# Designing a minibinder for a DNA alkylation repair protein

A tryptophan, with its broad aromatic ring, stands out in the binding site of this target, a DNA alkylation repair protein from a Spirochaetales bacterium. It shares the site with other nonpolar side chains and several arginines and lysines.

Target sequence: MVNRLKALADEGYRQFSQGLILDGKPLLGVRTPPLKAIAKELAKGGEKPPAGGLYHEETLLRGLVIAYLKINEEERLPLVEEFTDEIDNWAVCDLFCGALKSCQSHKELYLPLIRDLIEDDNPYKVRFAVVMLLAYFMEREDLNESLYLFERGVREHYYTEMGIAWGVATAFSHHSAIVKGWLENSPLPSKIKLMAIQKIRDSRRTPEEDREWAANLRKRIRG

Starting binder, 65 residues: MPEELRKKVHEAMRRNAHSSRMAIKKIVDLILSHPDLTPEDIKEVLQWIKYFVENFAFDFDDDFN

In silico complex, binder last:
Amino acid sequence: MVNRLKALADEGYRQFSQGLILDGKPLLGVRTPPLKAIAKELAKGGEKPPAGGLYHEETLLRGLVIAYLKINEEERLPLVEEFTDEIDNWAVCDLFCGALKSCQSHKELYLPLIRDLIEDDNPYKVRFAVVMLLAYFMEREDLNESLYLFERGVREHYYTEMGIAWGVATAFSHHSAIVKGWLENSPLPSKIKLMAIQKIRDSRRTPEEDREWAANLRKRIRG
Amino acid sequence: MPEELRKKVHEAMRRNAHSSRMAIKKIVDLILSHPDLTPEDIKEVLQWIKYFVENFAFDFDDDFN
């Protein structure tokens, strides 16, 4: 497998992505579309997820195969839980979460894992929980627990803090009236509130009245 | 491109990884604030924007889907 990945490597992309992905293993420079294509091929063949290795793309390929396998969700979940130990940067985390679309139809099965991981000492396991919440748990019936779990996930790690800010802004886009009241009273650190406010103001989906509300809340936080 | 600009472009992308529109807006502002960029520097930044959109535009990114 490594030799196949090396043959697909793009040095220009490797140099670019090294400045974007600051944690984890060395990068070979394999772009995401061909990597996803390999993962889908392996999953369609019913192959065991490849072991991780020395390179970032080996870890990412393993996660993508786990997400793409045509198996029952009860069989997938132990593989998902095991893989969260291997998440070592934001790109592996977010690409894996985005590939786990089967969570949308199995939310009850995933909630216990998410509740456990949001409390974890590993910031990338916490980010996994946060990104799963923002990706698949944004319905009205999910909202109160998702917002609570964002508060539980707070720690001094840049990619966890940005994940929570992104999650709050995503919740706002779905449920602006509820999230306004919640954000005004939430114990979230001001740093994370300010990041969420900026993401809300930047979204093309945010109406002008809500941009003004966000600007006023920003002023109240900054003094 | 100048190394100082490379670092700023990467930071803009990291801060806006799930809002390609805002990452691009910040990068354009950086280009406009740096008057000595050559055509080759601009081409390199454009290639980086193409890599960013191709490899890190997630299905749940509201700004492009």
């Amino acid at each position: 497998m490594v030799n196949r990945l090396k043959a697909l490597a793009d040095e220009g992309y490797r140099q670019f992505s090294q400045g974007l992905i600051l944690d984890g293993k060395p990068l070979l420079g394999v772009r995401t579309p061909p990597l996803k294509a390999i993962a889908k091929e392996l999953a369609k063949g019913g192959e065991k997820p490849p072991a991780g290795g020395l390179y970032h793309e080996e870890t990412l390929l393993r996660g993508l195969v786990i997400a793409y396998l045509k198996i029952n969700e009860e069989e997938r979940l132990p593989l998902v839980e095991e893989f969260t130990d291997e998440i070592d940067n934001w790109a592996v985390c977010d690409l894996f979460c985005g590939a786990l679309k089967s969570c949308q139809s199995h939310k009850e099965l995933y909630l216990p894992l998410i509740r456990d991981l949001i409390e974890d000492d590993n910031p990338y396991k916490v980010r996994f929980a946060v990104v799963m919440l923002l990706a698949y748990f944004m319905e009205r019936e999910d909202l109160n627990e998702s917002l609570y779990l964002f508060e539980r996930g707070v720690r001094e790690h840049y990619y966890t803090e940005m994940g929570i800010a992104w999650g709050v802004a995503t919740a706002f886009s779905h449920h602006s009236a509820i999230v306004k009241g919640w954000l005004e009273n939430s114990p979230l650190p001001s740093k994370i509130k300010l990041m969420a406010i900026q993401k809300i103001r930047d979204s093309r989906r945010t109406p002008e009245e809500d941009r003004e509300w966000a600007a006023n809340l920003r002023k109240r936080i900054r003094g | 491109m100048p190394e100082e600009l490379r670092k700023k472009v990467h930071e803009a992308m990291r801060r806006n990884a799930h809002s390609s529109r805002m990452a691009i807006k910040k990068i354009v502002d950086l280009i406009l604030s740096h008057p000595d960029l050559t055509p080759e520097d601009i081409k390199e930044v454009l290639q980086w924007i193409k890599y960013f959109v191709e490899n890190f535009a997630f299905d749940f990114d509201d700004d492009f889907n």

All structures and binding outcomes here are computed predictions, untested by experiment.

The tryptophan is target Trp90, and the binder approaches it with three helices and a tail rich in phenylalanine and aspartate. Each round alters the parent, meaning the best design so far.

## The first loop, helix 3 and the tail

In round 1, H18D/N55D favors predicted binding. Binder His18 hydrogen-bonds to target Asp94, whereas Asp18 forms a salt bridge with target Lys199. Binder Asp55 keeps the asparagine's hydrogen bonds to target Thr32, adding one to Tyr13 and a salt bridge with Arg31. Both carboxylates find a positive partner, which plausibly helps, though neither can be credited alone. This variant becomes the parent.

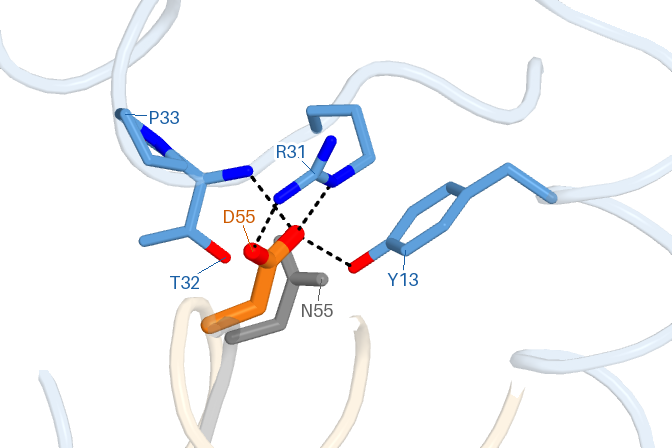
N55D beside target Tyr13, Arg31 and Thr32, with the old side chain gray, the new one orange and target residues blue. Only one of the repeated predictions is pictured each time, with dashes for its possible hydrogen bonds; the text goes by what most predictions agree on, which may be fewer bonds.

Round 2 assesses D61H, and the variant is predicted to bind about as strongly as the parent. Binder Asp61 has no stable partner, while histidine rests against target Trp166. The added contact brings no evident benefit, so the parent stays.

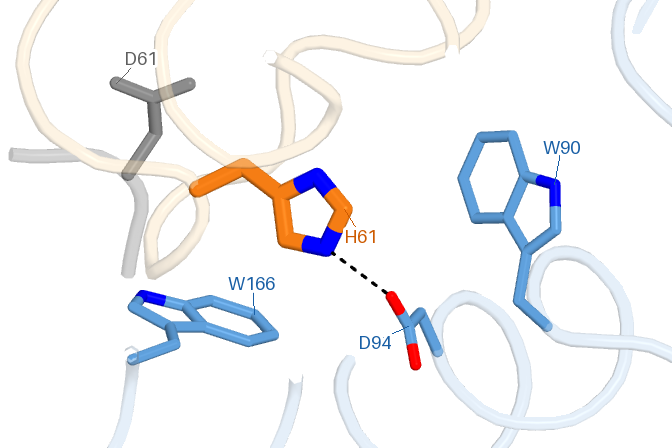
D61H with target Trp90, Asp94 and Trp166.

With D18F/D62E introduced in round 3, predicted affinity falls. Binder Phe18 gives up the salt bridge to target Lys199 for a backbone hydrogen bond and packing against Met162 and Met195. Binder Glu62 still pairs with target Arg205 but loses the hydrogen bonds to Ser203 and Arg204, and binder Ala17 leaves target Trp90. Either substitution could be responsible, and both are dropped.

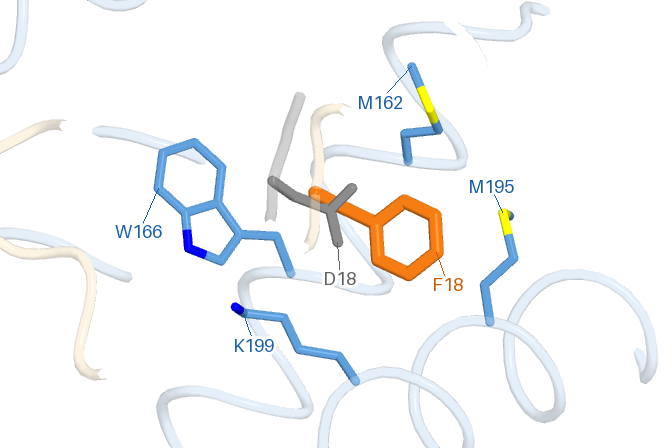
D18F with target Met162, Trp166, Met195 and Lys199, the old binder overlaid on the new pose.

## Nonpolar contacts around helix 1

In round 4, M13I has no clear effect on modelled binding. Methionine and isoleucine both lie against target Phe16 and Leu20, so either nonpolar shape seems adequate. The parent keeps Met13.

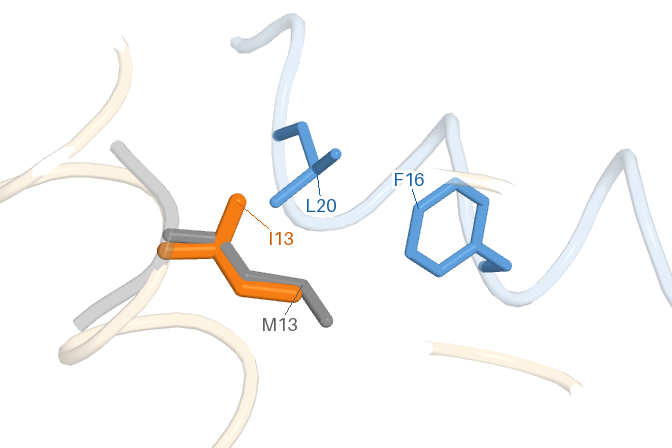
M13I with target Phe16 and Leu20.

The A17I variant of round 5 is predicted to engage the target more strongly than the parent does. Binder Ala17 reaches only target Trp90, while isoleucine also reaches Tyr159 and Met162. The larger, branched side chain probably buries nonpolar surface that a methyl group leaves open. Binder Phe56 also gains contact with target Leu95, although some packing elsewhere is lost. A17I is carried forward.

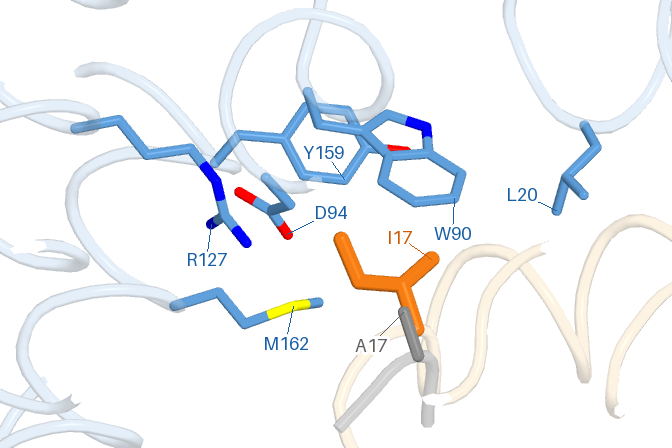
A17I with target Trp90, Tyr159 and Met162.

## The end of helix 3 and the acidic tail

In round 6, D55W strongly disfavors predicted binding and is discarded. Binder Asp55 bonds with target Tyr13, Arg31 and Thr32, whereas tryptophan lies against Ile21, Trp90 and Ala91. Neighboring binder Phe56 also loses target Phe16 and Leu20. The bulky ring apparently both removes a polar network and disturbs the packing beside it.

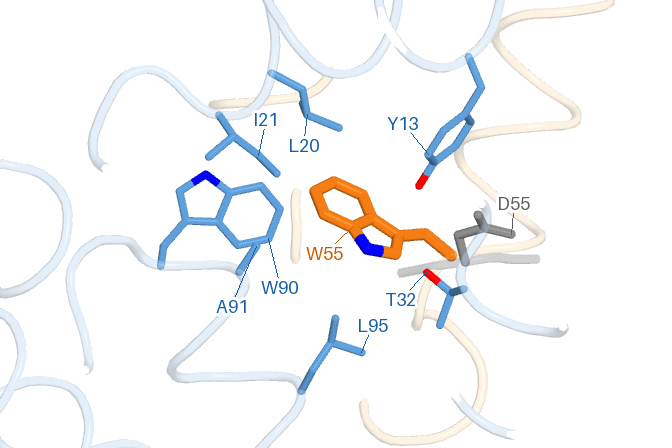
D55W with target Tyr13, Ile21, Thr32, Trp90 and Ala91.

Round 7 tests I24V/D63V, and computed binding roughly matches that of the parent, which stays. Binder position 24, in helix 2, makes no lasting target contact with either side chain. Binder Val63 meets target Ser173 and Arg205, where aspartate has no regular partner, but this seems to add little.

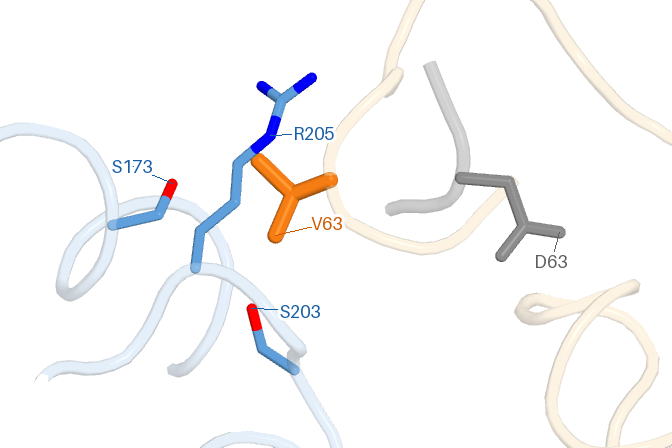
D63V with target Ser173, Ser203 and Arg205, the old binder overlaid on the new pose.

With W48M/D55L in round 8, expected affinity falls, and the pair is rejected. Binder Met48 still touches target Phe16, as the tryptophan does. Binder Leu55 only grazes its surroundings, without the aspartate's hydrogen bonds or salt bridge, and binder Phe52 and Phe56 lose target Phe16. The missing polar network is the likelier cause, though W48M may contribute.

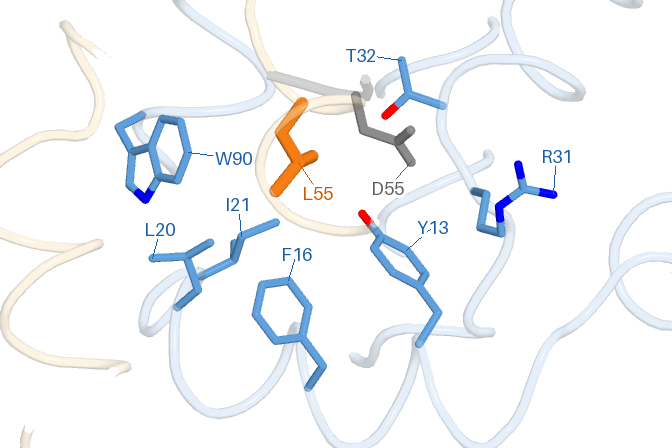
D55L with target Tyr13, Phe16, Arg31 and Thr32.

## Charged side chains on helix 1 and the tail

In round 9, R15E leaves predicted binding essentially unchanged. Either side chain merely brushes target Tyr158 and Met162, which may explain why reversing the charge matters so little. The parent keeps Arg15.

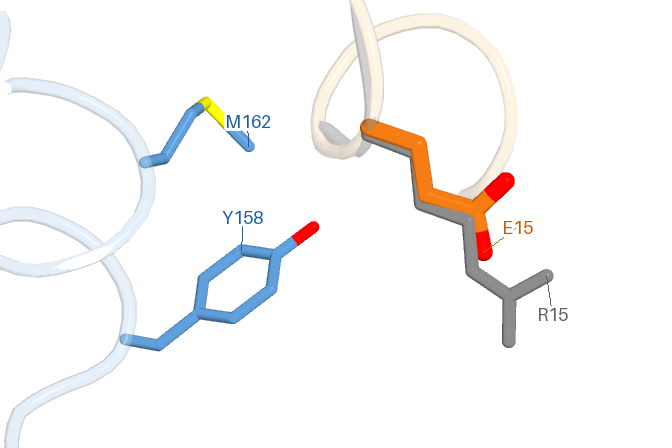
R15E with target Tyr158 and Met162.

The D63V variant of round 10 is modelled to engage the target about as strongly as the parent does. Valine now only skims target Ser203, hardly more than the unpartnered aspartate manages. It is again left behind.

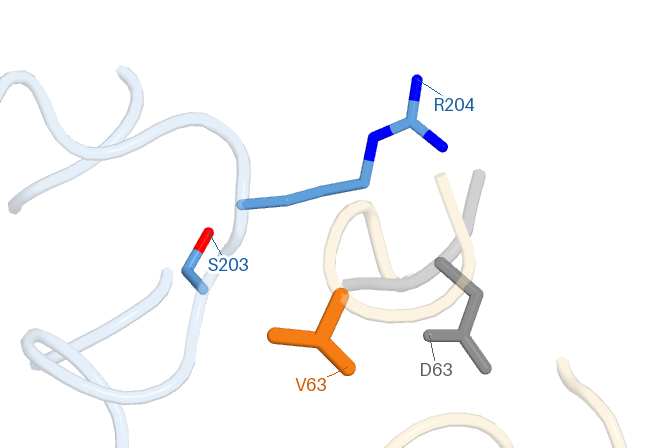
D63V with target Ser203 and Arg204.

In round 11, D62G has a neutral influence on predicted binding. In this parent, binder Asp62 only lightly touches target Ser203, Arg204 and Arg205, and glycine retains a faint contact with Arg205. The side chain appears dispensable, but the parent is unchanged.

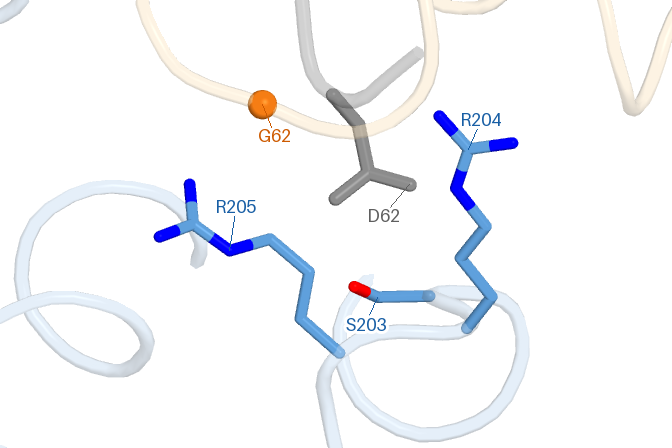
D62G with target Ser203, Arg204 and Arg205.

## Helices 1 and 3 at the target's N-terminal region

Round 12 assesses R14I/D55W, which is predicted to bind far less strongly than the parent. Binder Ile14 loses the arginine's hydrogen bond to the backbone of target Gly19 and trades contact with Leu22 for Tyr158. Binder Trp55 again abandons the polar network, settling against target Trp90, Ala91, Asp94 and Leu95. Since D55W alone causes a large predicted loss, the cost of R14I is unknown. Neither is kept.

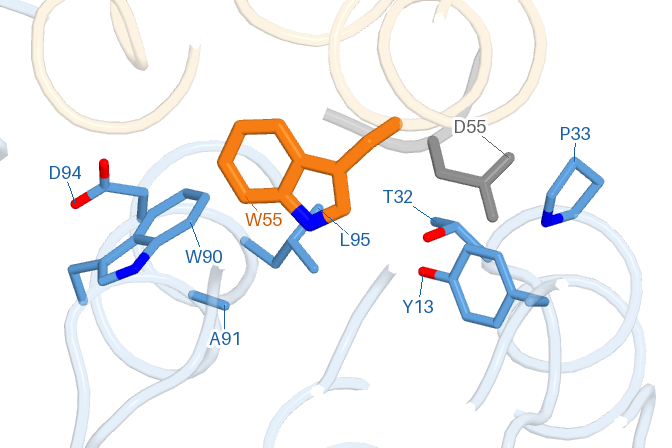
D55W with target Tyr13, Thr32, Trp90, Asp94 and Leu95.

In round 13, Y51W makes little difference to computed binding. Tryptophan preserves the tyrosine's packing against target Tyr13, Phe16 and Arg31, and adds Gly12. This surface seems to accept either aromatic ring, and the parent keeps Tyr51.

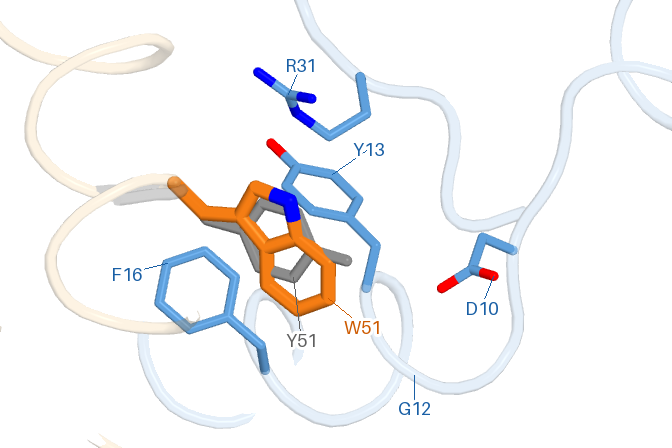
Y51W with target Gly12, Tyr13, Phe16 and Arg31.

## Around the target's tryptophans

With D61M/N65D in round 14, predicted affinity holds steady. Binder Met61 lies more fully against target Trp166 than aspartate does. Binder Asp65 replaces simple packing on target Arg205 with a salt bridge, and its backbone hydrogen-bonds to Arg204. The contacts do not explain the lack of gain, and the parent stays.

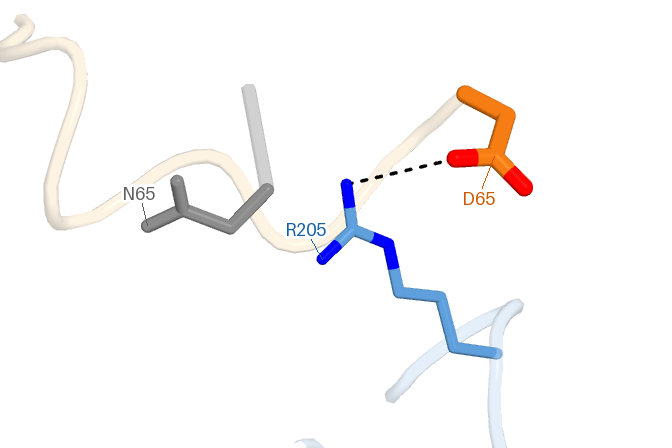
N65D with target Arg205, the old binder overlaid on the new pose.

The F56L/F64W variant of round 15 is expected to engage the target about as strongly as the parent does. Binder Leu56 retains target Phe16 and Trp90 but loses Leu20, Ile21 and Leu95, while neither ring at binder position 64 finds a steady partner. A smaller nonpolar residue seems tolerable at 56, at least in this pair, which is not adopted.

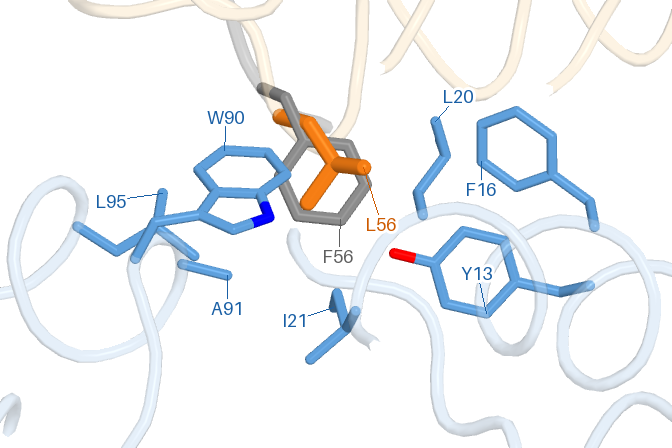
F56L with target Phe16, Leu20, Ile21, Trp90 and Leu95.

In round 16, D18Y is neutral for predicted binding. Binder Tyr18 loses the salt bridge to target Lys199 but keeps Trp166, reaches Leu134 and hydrogen-bonds to Asp94. Meanwhile, binder Ile17 loses target Tyr159 and Met162. Gains and losses may cancel, and the parent keeps Asp18.

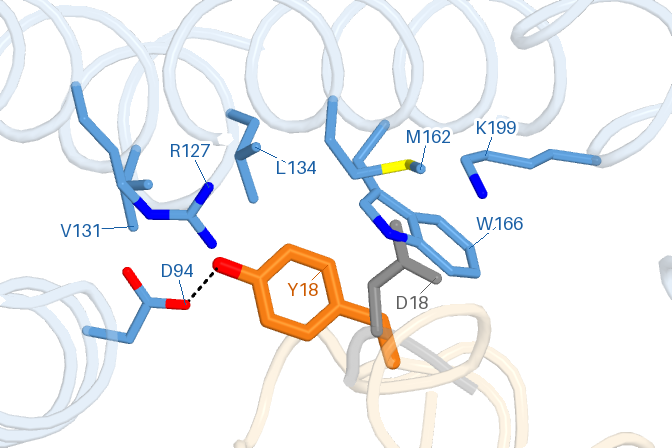
D18Y with target Asp94, Leu134, Trp166 and Lys199.

## The whole interface

The best design carries A17I/H18D/N55D. Its interface is confidently modelled, and its predicted binding is far better than that of the starting binder.

Final sequence: MPEELRKKVHEAMRRNIDSSRMAIKKIVDLILSHPDLTPEDIKEVLQWIKYFVEDFAFDFDDDFN

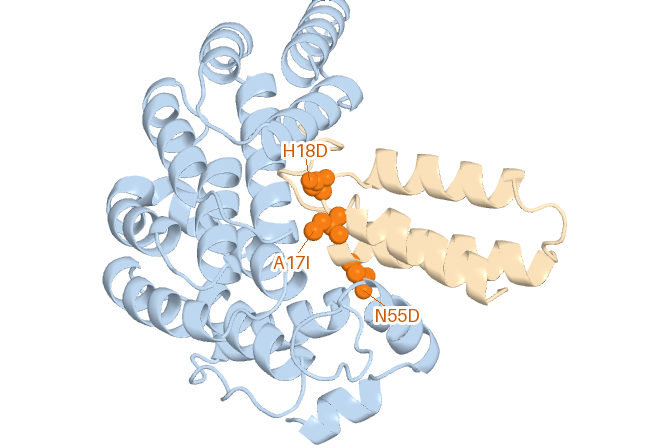
The final complex, with the target pale blue, the binder pale orange and the A17I/H18D/N55D side chains as orange spheres.

For this target, the predictions favor a small acidic side chain at binder position 55, bonded to target Tyr13, Arg31 and Thr32, and a branched nonpolar one at 17, against target Trp90, Tyr159 and Met162. Binder position 18 accepts aspartate or tyrosine, each with its own polar partner.

Aromatic packing surrounds these positions. Binder Trp48, Tyr51, Phe52 and Phe56 cover target Phe16, while binder Phe58 and Phe60, never varied, meet target Leu95 and Trp166 respectively. The predictions give little reason to add contacts from binder positions 61 to 65, and they argue most clearly against replacing binder Asp55 with a bulky nonpolar residue.